# Side-chain chemistry at a nanobody interface with a GRAM domain protein

A surface that mixes exposed isoleucines with acidic and basic side chains poses a chemical problem: a binder must cover hydrocarbon without leaving buried charges unpaired. The site examined here belonged to a GRAM domain-containing protein from a Candidatus Lokiarchaeota archaeon, and the binder was a nanobody.

Target sequence: MVKLFGKKIRRILEKFNEGDIILVSKWANFFGQKSKGSKQVRGNGVLVLTKEELFFQMFLPKRILKVSINDIIDVKKESHHLRKTKYIDLLKVEFIIENGEEDSVAWWVKKLEDWITKIDVLIK

Starting nanobody: EVQLVESGGGLVQAGGSLRLFCAASGFISSNSIMAWLRQAPGKRREWVALITAYGRTHYADSVKDRFTISRDNAKNTVSLQMNSLKPEDTAIYFCARRLESNVYLWGQGTQVTVSS

Predicted starting complex, target first:
Amino acid sequence: MVKLFGKKIRRILEKFNEGDIILVSKWANFFGQKSKGSKQVRGNGVLVLTKEELFFQMFLPKRILKVSINDIIDVKKESHHLRKTKYIDLLKVEFIIENGEEDSVAWWVKKLEDWITKIDVLIK
Amino acid sequence: EVQLVESGGGLVQAGGSLRLFCAASGFISSNSIMAWLRQAPGKRREWVALITAYGRTHYADSVKDRFTISRDNAKNTVSLQMNSLKPEDTAIYFCARRLESNVYLWGQGTQVTVSS
Repeated sequence: MVKLFGKKIRRILEKFNEGDIILVSKWANFFGQKSKGSKQVRGNGVLVLTKEELFFQMFLPKRILKVSINDIIDVKKESHHLRKTKYIDLLKVEFIIENGEEDSVAWWVKKLEDWITKIDVLIK
Repeated sequence: EVQLVESGGGLVQAGGSLRLFCAASGFISSNSIMAWLRQAPGKRREWVALITAYGRTHYADSVKDRFTISRDNAKNTVSLQMNSLKPEDTAIYFCARRLESNVYLWGQGTQVTVSS
């Protein structure tokens, strides 16, 4: 998985100074953004946390999502039903968009509790 | 049951200032996200300002740099300082507590009238 996109992952991470990166998931599964509705493209990509933003870039197609840390109002674990009795836990980030409405995004990531803890510290 | 009570509204001349207060009848958790909304006659309710549990603030563009939301967890209150008031700010102002994603509890409101 990570080996399949090694060059692309390196190019994505080159957008950041190494010292500014707090967390990286080189293979995050994007589960959608609430405001984009049910027909949005979902897929895997790189998720990066810095003091300034939460950055996601999808591998295919190339799509970039950025959420400023200053706009994040909450972070939590969300249980998601896959099929039958199978559930997975997602990283859910809730934030304010222009006009004052709430939006949210969700990913599956390894070390989910690390992501929640680190983001929670930043939005304190 | 928790209730939110707004106060501090009134009549003020354009260019003036008012400070609104919001108190809970019960204890506002330090983890609560609080907001102010407003509704002018004949218009939809619009979001004005939000403050997170840790004091980060967000404002509608129409009030940015004129209004300041703050909270005092020791006094269990949220306030809205409104400066450089315009006739367009005339509305009923509602305090709101965020219970969950897109689910808010709000009070009965306090009237602000800005005369030209």

All structures and binding outcomes were computed rather than measured. Residues are numbered sequentially along each chain, not by an antibody scheme. Each design was made from, and compared with, the best so far, called the reference.

## CDR3 and target Glu102

Y104H likely made the nanobody a looser binder than the reference in the predictions. Tyr104, in CDR3, had lain against target Glu102 and hydrogen-bonded to it. The histidine variant could not be placed reliably, so its contacts were unknown.

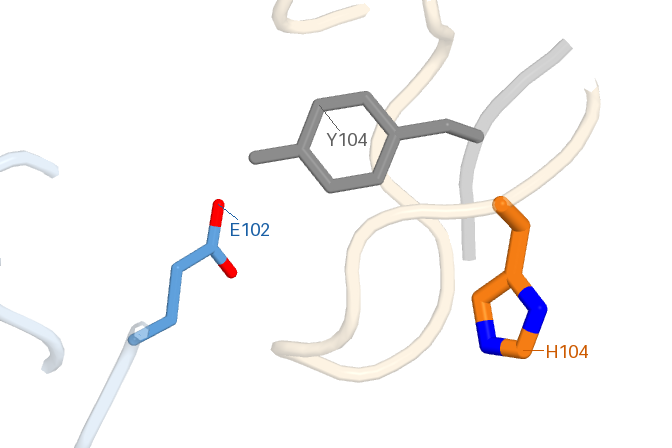
Y104H beside target Glu102, with the old side chain gray, the new one orange and target residues blue. In every panel, a dashed line is a polar contact in that particular model; the discussion ignores those that don't recur across predictions.

With Y104I swapped in, the nanobody ended up a weaker predicted binder. This model was also uncertain. Isoleucine cannot donate a side-chain hydrogen bond and histidine is shorter than tyrosine, suggesting that target Glu102 favored a donor with tyrosine's reach.

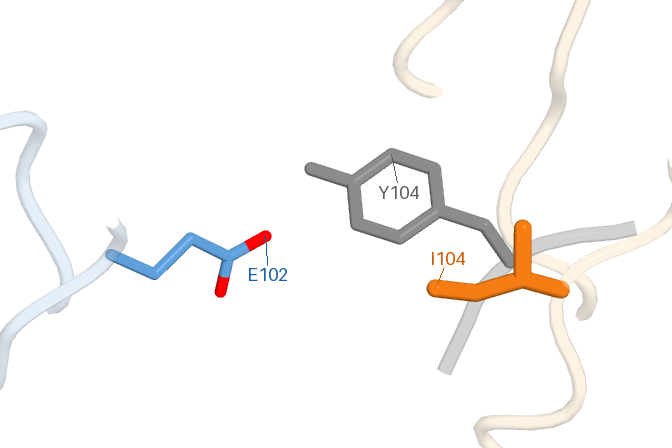
Y104I laid onto the earlier design's pose, with target Glu102.

## CDR2 and the surface around target Ile73 and Ile123

The R56K complex was predicted to hold about as tightly as the reference. Arg56 of CDR2 had rested on target Ile123 and hydrogen-bonded to target Asn70 and the backbone of Leu122 and Ile123. Lysine only grazed these residues, so a long, positive side chain may have mattered more than those particular bonds. Arginine was retained.

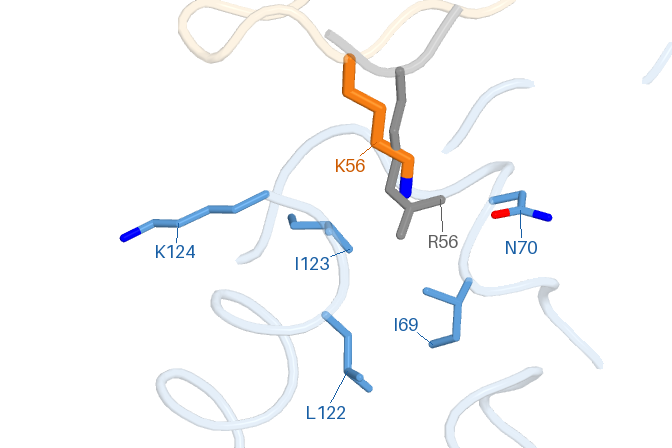
R56K with target Ile69, Asn70, Leu122, Ile123 and Lys124.

T52I made for an essentially unchanged binder in the model. Thr52 of CDR2 had scarcely reached target Ile73, whereas isoleucine settled against it. The added nonpolar contact brought no evident benefit, and the mutation was not kept.

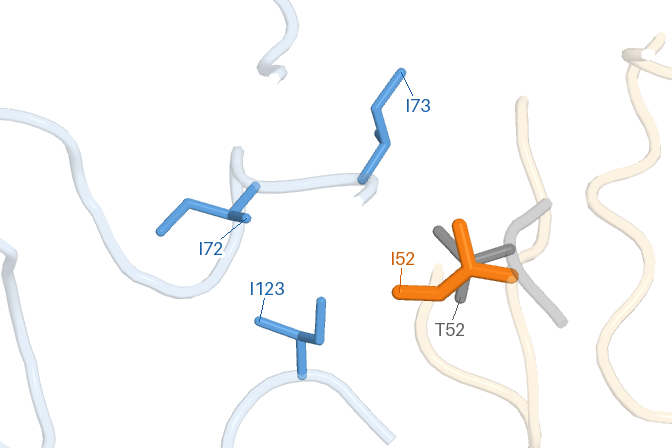
T52I with target Ile72, Ile73 and Ile123.

With A53R, the predicted association seemed to improve. Ala53 of CDR2 had made no stable contact, but arginine reached target Asp74 and formed a salt bridge, a plausible source of the gain. Binder Ile33 also met Asp74, and binder Tyr54 gained packing and a hydrogen bond with target Asp120, although binder Tyr104 lost its packing against target Glu102. This design became the reference.

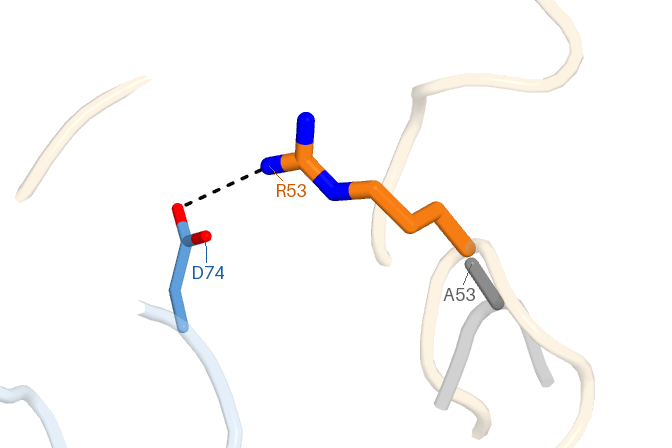
A53R with target Asp74.

R56Y was modeled next and appeared to impair binding severely. Binder Arg56 had been donating hydrogen bonds to the target backbone from Leu122 to Lys124. The variant yielded no dependable pose, though a rigid, neutral ring may suit this end of the target chain poorly.

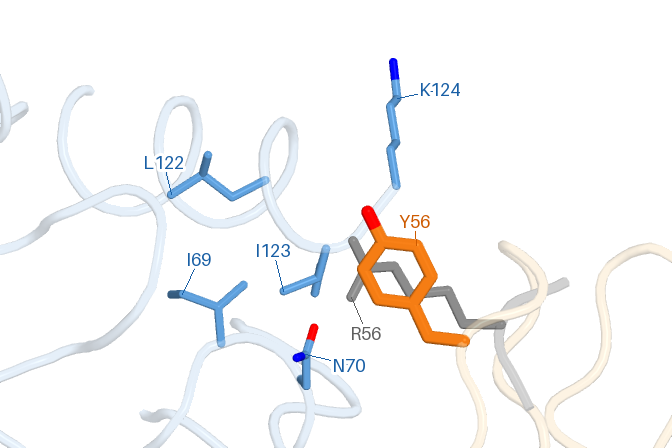
R56Y with target Asn70, Leu122, Ile123 and Lys124.

## The target strands facing CDR2 and CDR3

Together, H58F and E100D likely made the nanobody a tighter binder, as predicted against the reference. In CDR2, Phe58 covered target Asp71, Ile73 and Ile96 as histidine had, but with a less polar ring. In CDR3, Glu100 had lacked a steady partner, while Asp100 formed a salt bridge with target Lys92 despite lying near the like charge of target Glu94. Binder Arg56 lost its hydrogen bond to the target Lys124 backbone. Both mutations were carried forward, and neither could be credited alone.

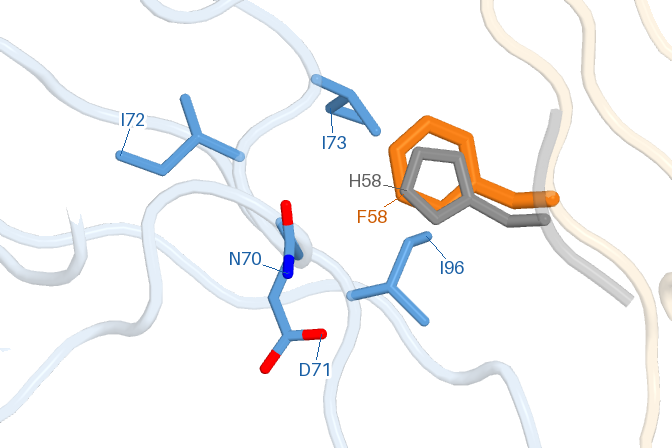
H58F with target Asp71, Ile73 and Ile96.

Swapping in S101V gave a stronger predicted binder. Ser101 of CDR3 had only brushed target Lys34, Glu94 and Glu102. Valine fitted against these and Asp103, probably using the hydrocarbon portions of the charged side chains. The mutation joined the reference.

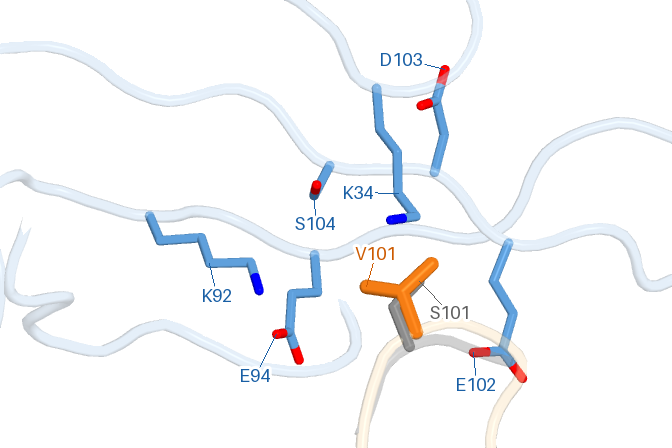
S101V with target Lys34, Glu94, Glu102 and Asp103.

The N102G complex was computed to be about as tight as the reference. In CDR3, glycine gave up the packing and side-chain hydrogen bond that Asn102 had made with target Glu102, yet kept the bond from its own backbone. The side chain therefore seemed dispensable, although the reference retained it.

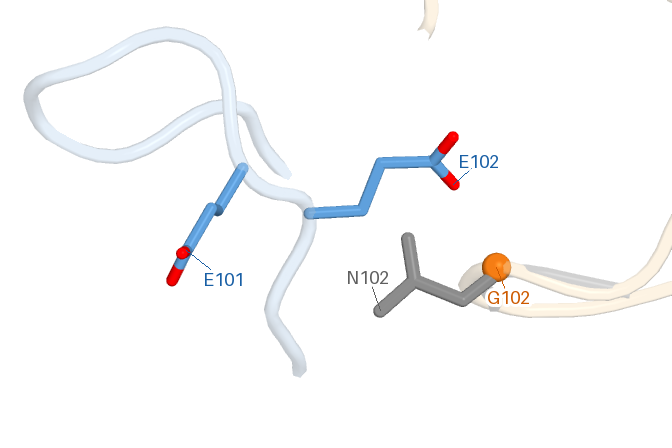
N102G with target Glu101 and Glu102.

## Packing sites on the target's helices and strands

Y54I made for a far worse predicted binder. Binder Tyr54 had hydrogen-bonded to target Asp120 and spread across Asp120, Ile123 and Lys124. Isoleucine touched only Lys124, so losing both the broad ring and its hydroxyl was probably costly.

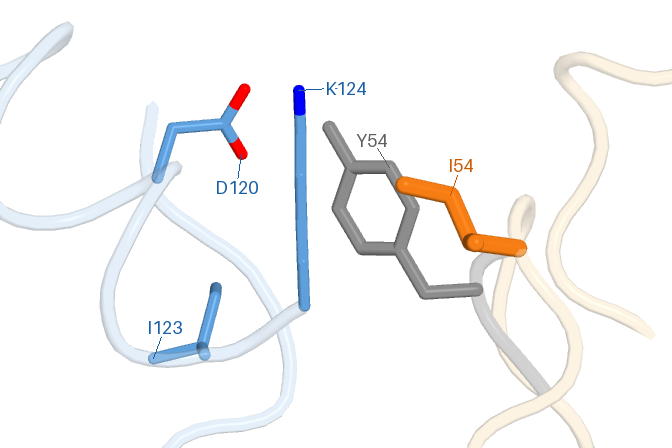
Y54I with target Asp120, Ile123 and Lys124.

With L50W, the modeled association seemed to deteriorate sharply. Leu50 of CDR2 had sat on target Ile73, whereas tryptophan lay against target Ile96, Gly100 and Glu102. Binder Trp47, Val101 and Asn102 each lost an interaction, suggesting that the bulky indole disturbed the surrounding fit.

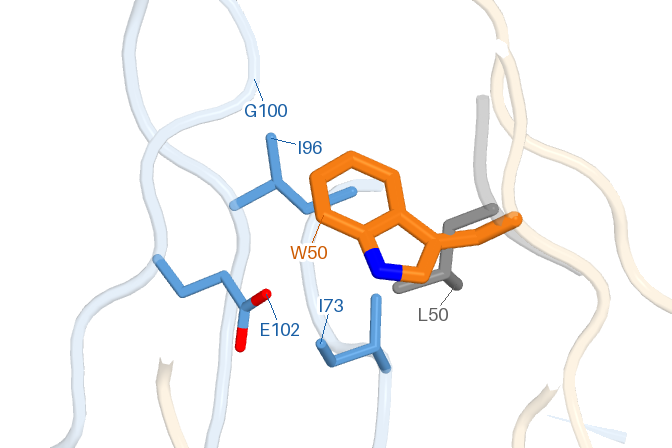
L50W with target Ile73, Ile96, Gly100 and Glu102.

When modeled, V101H appeared to impair binding. Histidine kept valine's contacts with target Lys34, Glu102 and Asp103 but not Glu94. Binder Asp100 gained a salt bridge to target Lys76, while binder Trp47, Asn102 and Tyr104 lost interactions. A compact nonpolar group apparently fitted better than a larger polar ring.

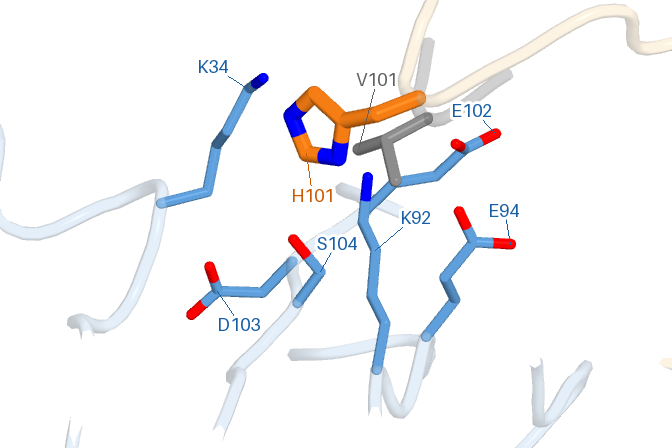
V101H with target Lys34, Glu94, Glu102 and Asp103.

F58L likely loosened predicted binding relative to the reference. Leucine still met target Asp71 and Ile96 but, unlike phenylalanine, missed Ile73, which also lost contact with binder Thr52. Spanning this patch may require the breadth of a ring.

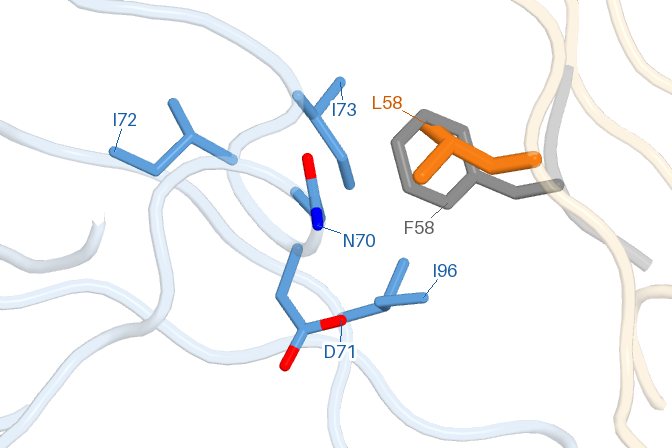
F58L with target Asp71, Ile73 and Ile96.

With Y54R swapped in, the nanobody ended up a weaker binder in the predictions. Arginine formed a salt bridge with target Asp120 and touched Lys124, but lacked tyrosine's packing against Asp120 and Ile123. The penalty was milder than for isoleucine, consistent with a polar link to Asp120 supplying part of tyrosine's contribution.

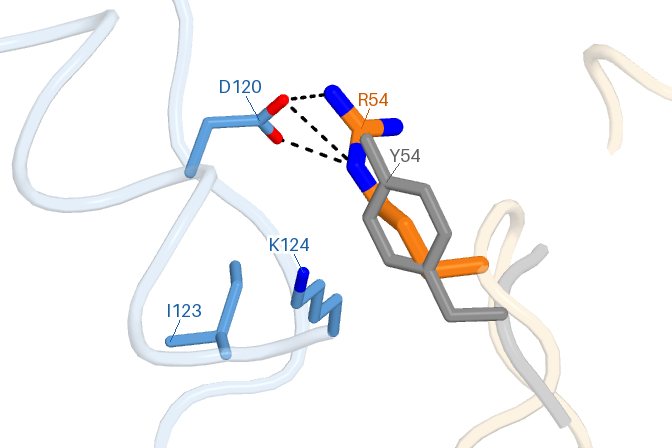
Y54R with target Asp120, Ile123 and Lys124.

## The flanks at target Ile123 and Glu102

The complex carrying R56Y and R98K was predicted to be far less tight than the reference. Binder Arg56 had by now only rested on target Ile123, and tyrosine added packing with target Lys124 and a hydrogen bond to its backbone. In CDR3, Lys98 preserved arginine's salt bridges to target Glu94 and Glu102 and also touched Ile73, while binder Asn102 lost packing against Glu102. These contacts did not explain so large a decline. R56Y had been damaging alone, but the effect of R98K was not isolated.

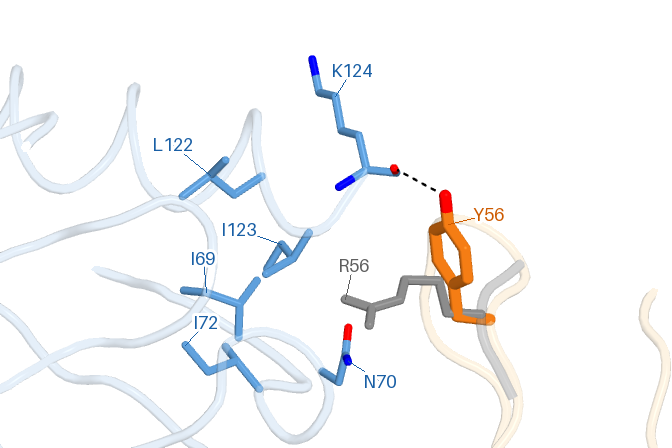
R56Y with target Asn70, Leu122, Ile123 and Lys124.

T52L with N102Y made for a worse binder in the model. Both positions kept their interactions, Leu52 with target Ile73 and Tyr102 with target Glu102. Elsewhere, binder Tyr54 lost its hold on target Asp120, binder Arg98 lost packing against Glu102, and binder Asp100 approached the like charge of target Glu78. These shifts may have outweighed a new hydrogen bond from the binder's Leu99 backbone to target Lys76, but neither mutation could be singled out.

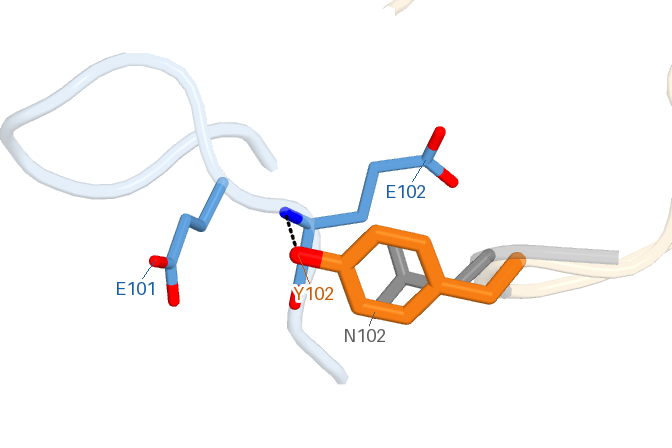
N102Y with target Glu101 and Glu102.

With R56S, the computed association seemed to deteriorate. Binder Arg56 had lain against target Ile123, whereas the short serine hardly reached Ile123 or Lys124. Taken with the lysine and tyrosine designs, this suggested a preference for a long, flexible cation.

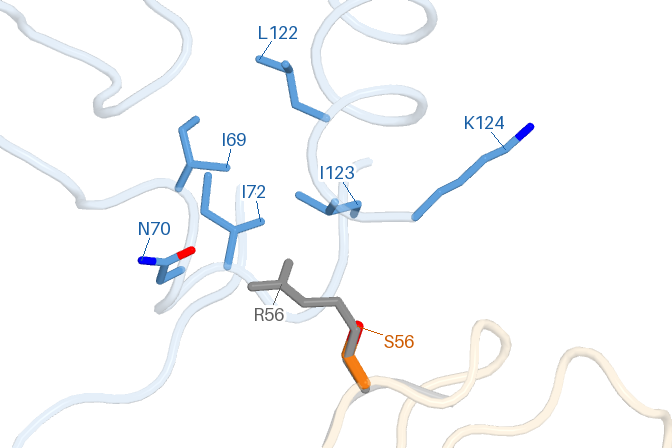
R56S with target Leu122, Ile123 and Lys124.

## The interface as a whole

The best design carried A53R, H58F, E100D and S101V. It was predicted to bind far better than the starting nanobody, and its interface was modeled with confidence.

Final nanobody: EVQLVESGGGLVQAGGSLRLFCAASGFISSNSIMAWLRQAPGKRREWVALITRYGRTFYADSVKDRFTISRDNAKNTVSLQMNSLKPEDTAIYFCARRLDVNVYLWGQGTQVTVSS

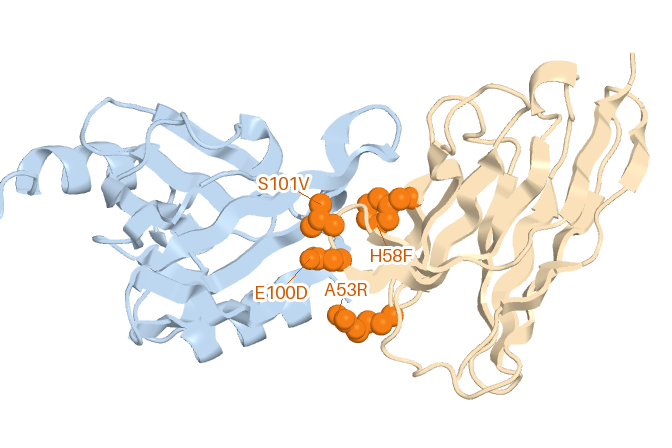
The final complex, with the target pale blue, the binder pale orange and side chains that differ from the start as orange spheres.

In CDR2, the predictions favored covering target Ile73 with a medium-sized aliphatic residue at binder position 50 and an aromatic ring at 58. Around this patch, they favored arginine at 53 to pair with target Asp74, tyrosine at 54 to span target Asp120 and Ile123, and arginine or lysine at 56.

In CDR3, they favored compact, nonpolar Val101 and a hydrogen bond from Tyr104 to target Glu102. The best design also paired binder Arg98 with target Glu94 and Glu102, and binder Asp100 with target Lys92, although neither position was varied alone. Binder position 102 seemed to act mainly through its backbone.

The predictions disfavored tryptophan at 50, histidine at 101, leucine at 58, tyrosine or serine at 56, and every replacement tried for the binder's Tyr54 and Tyr104.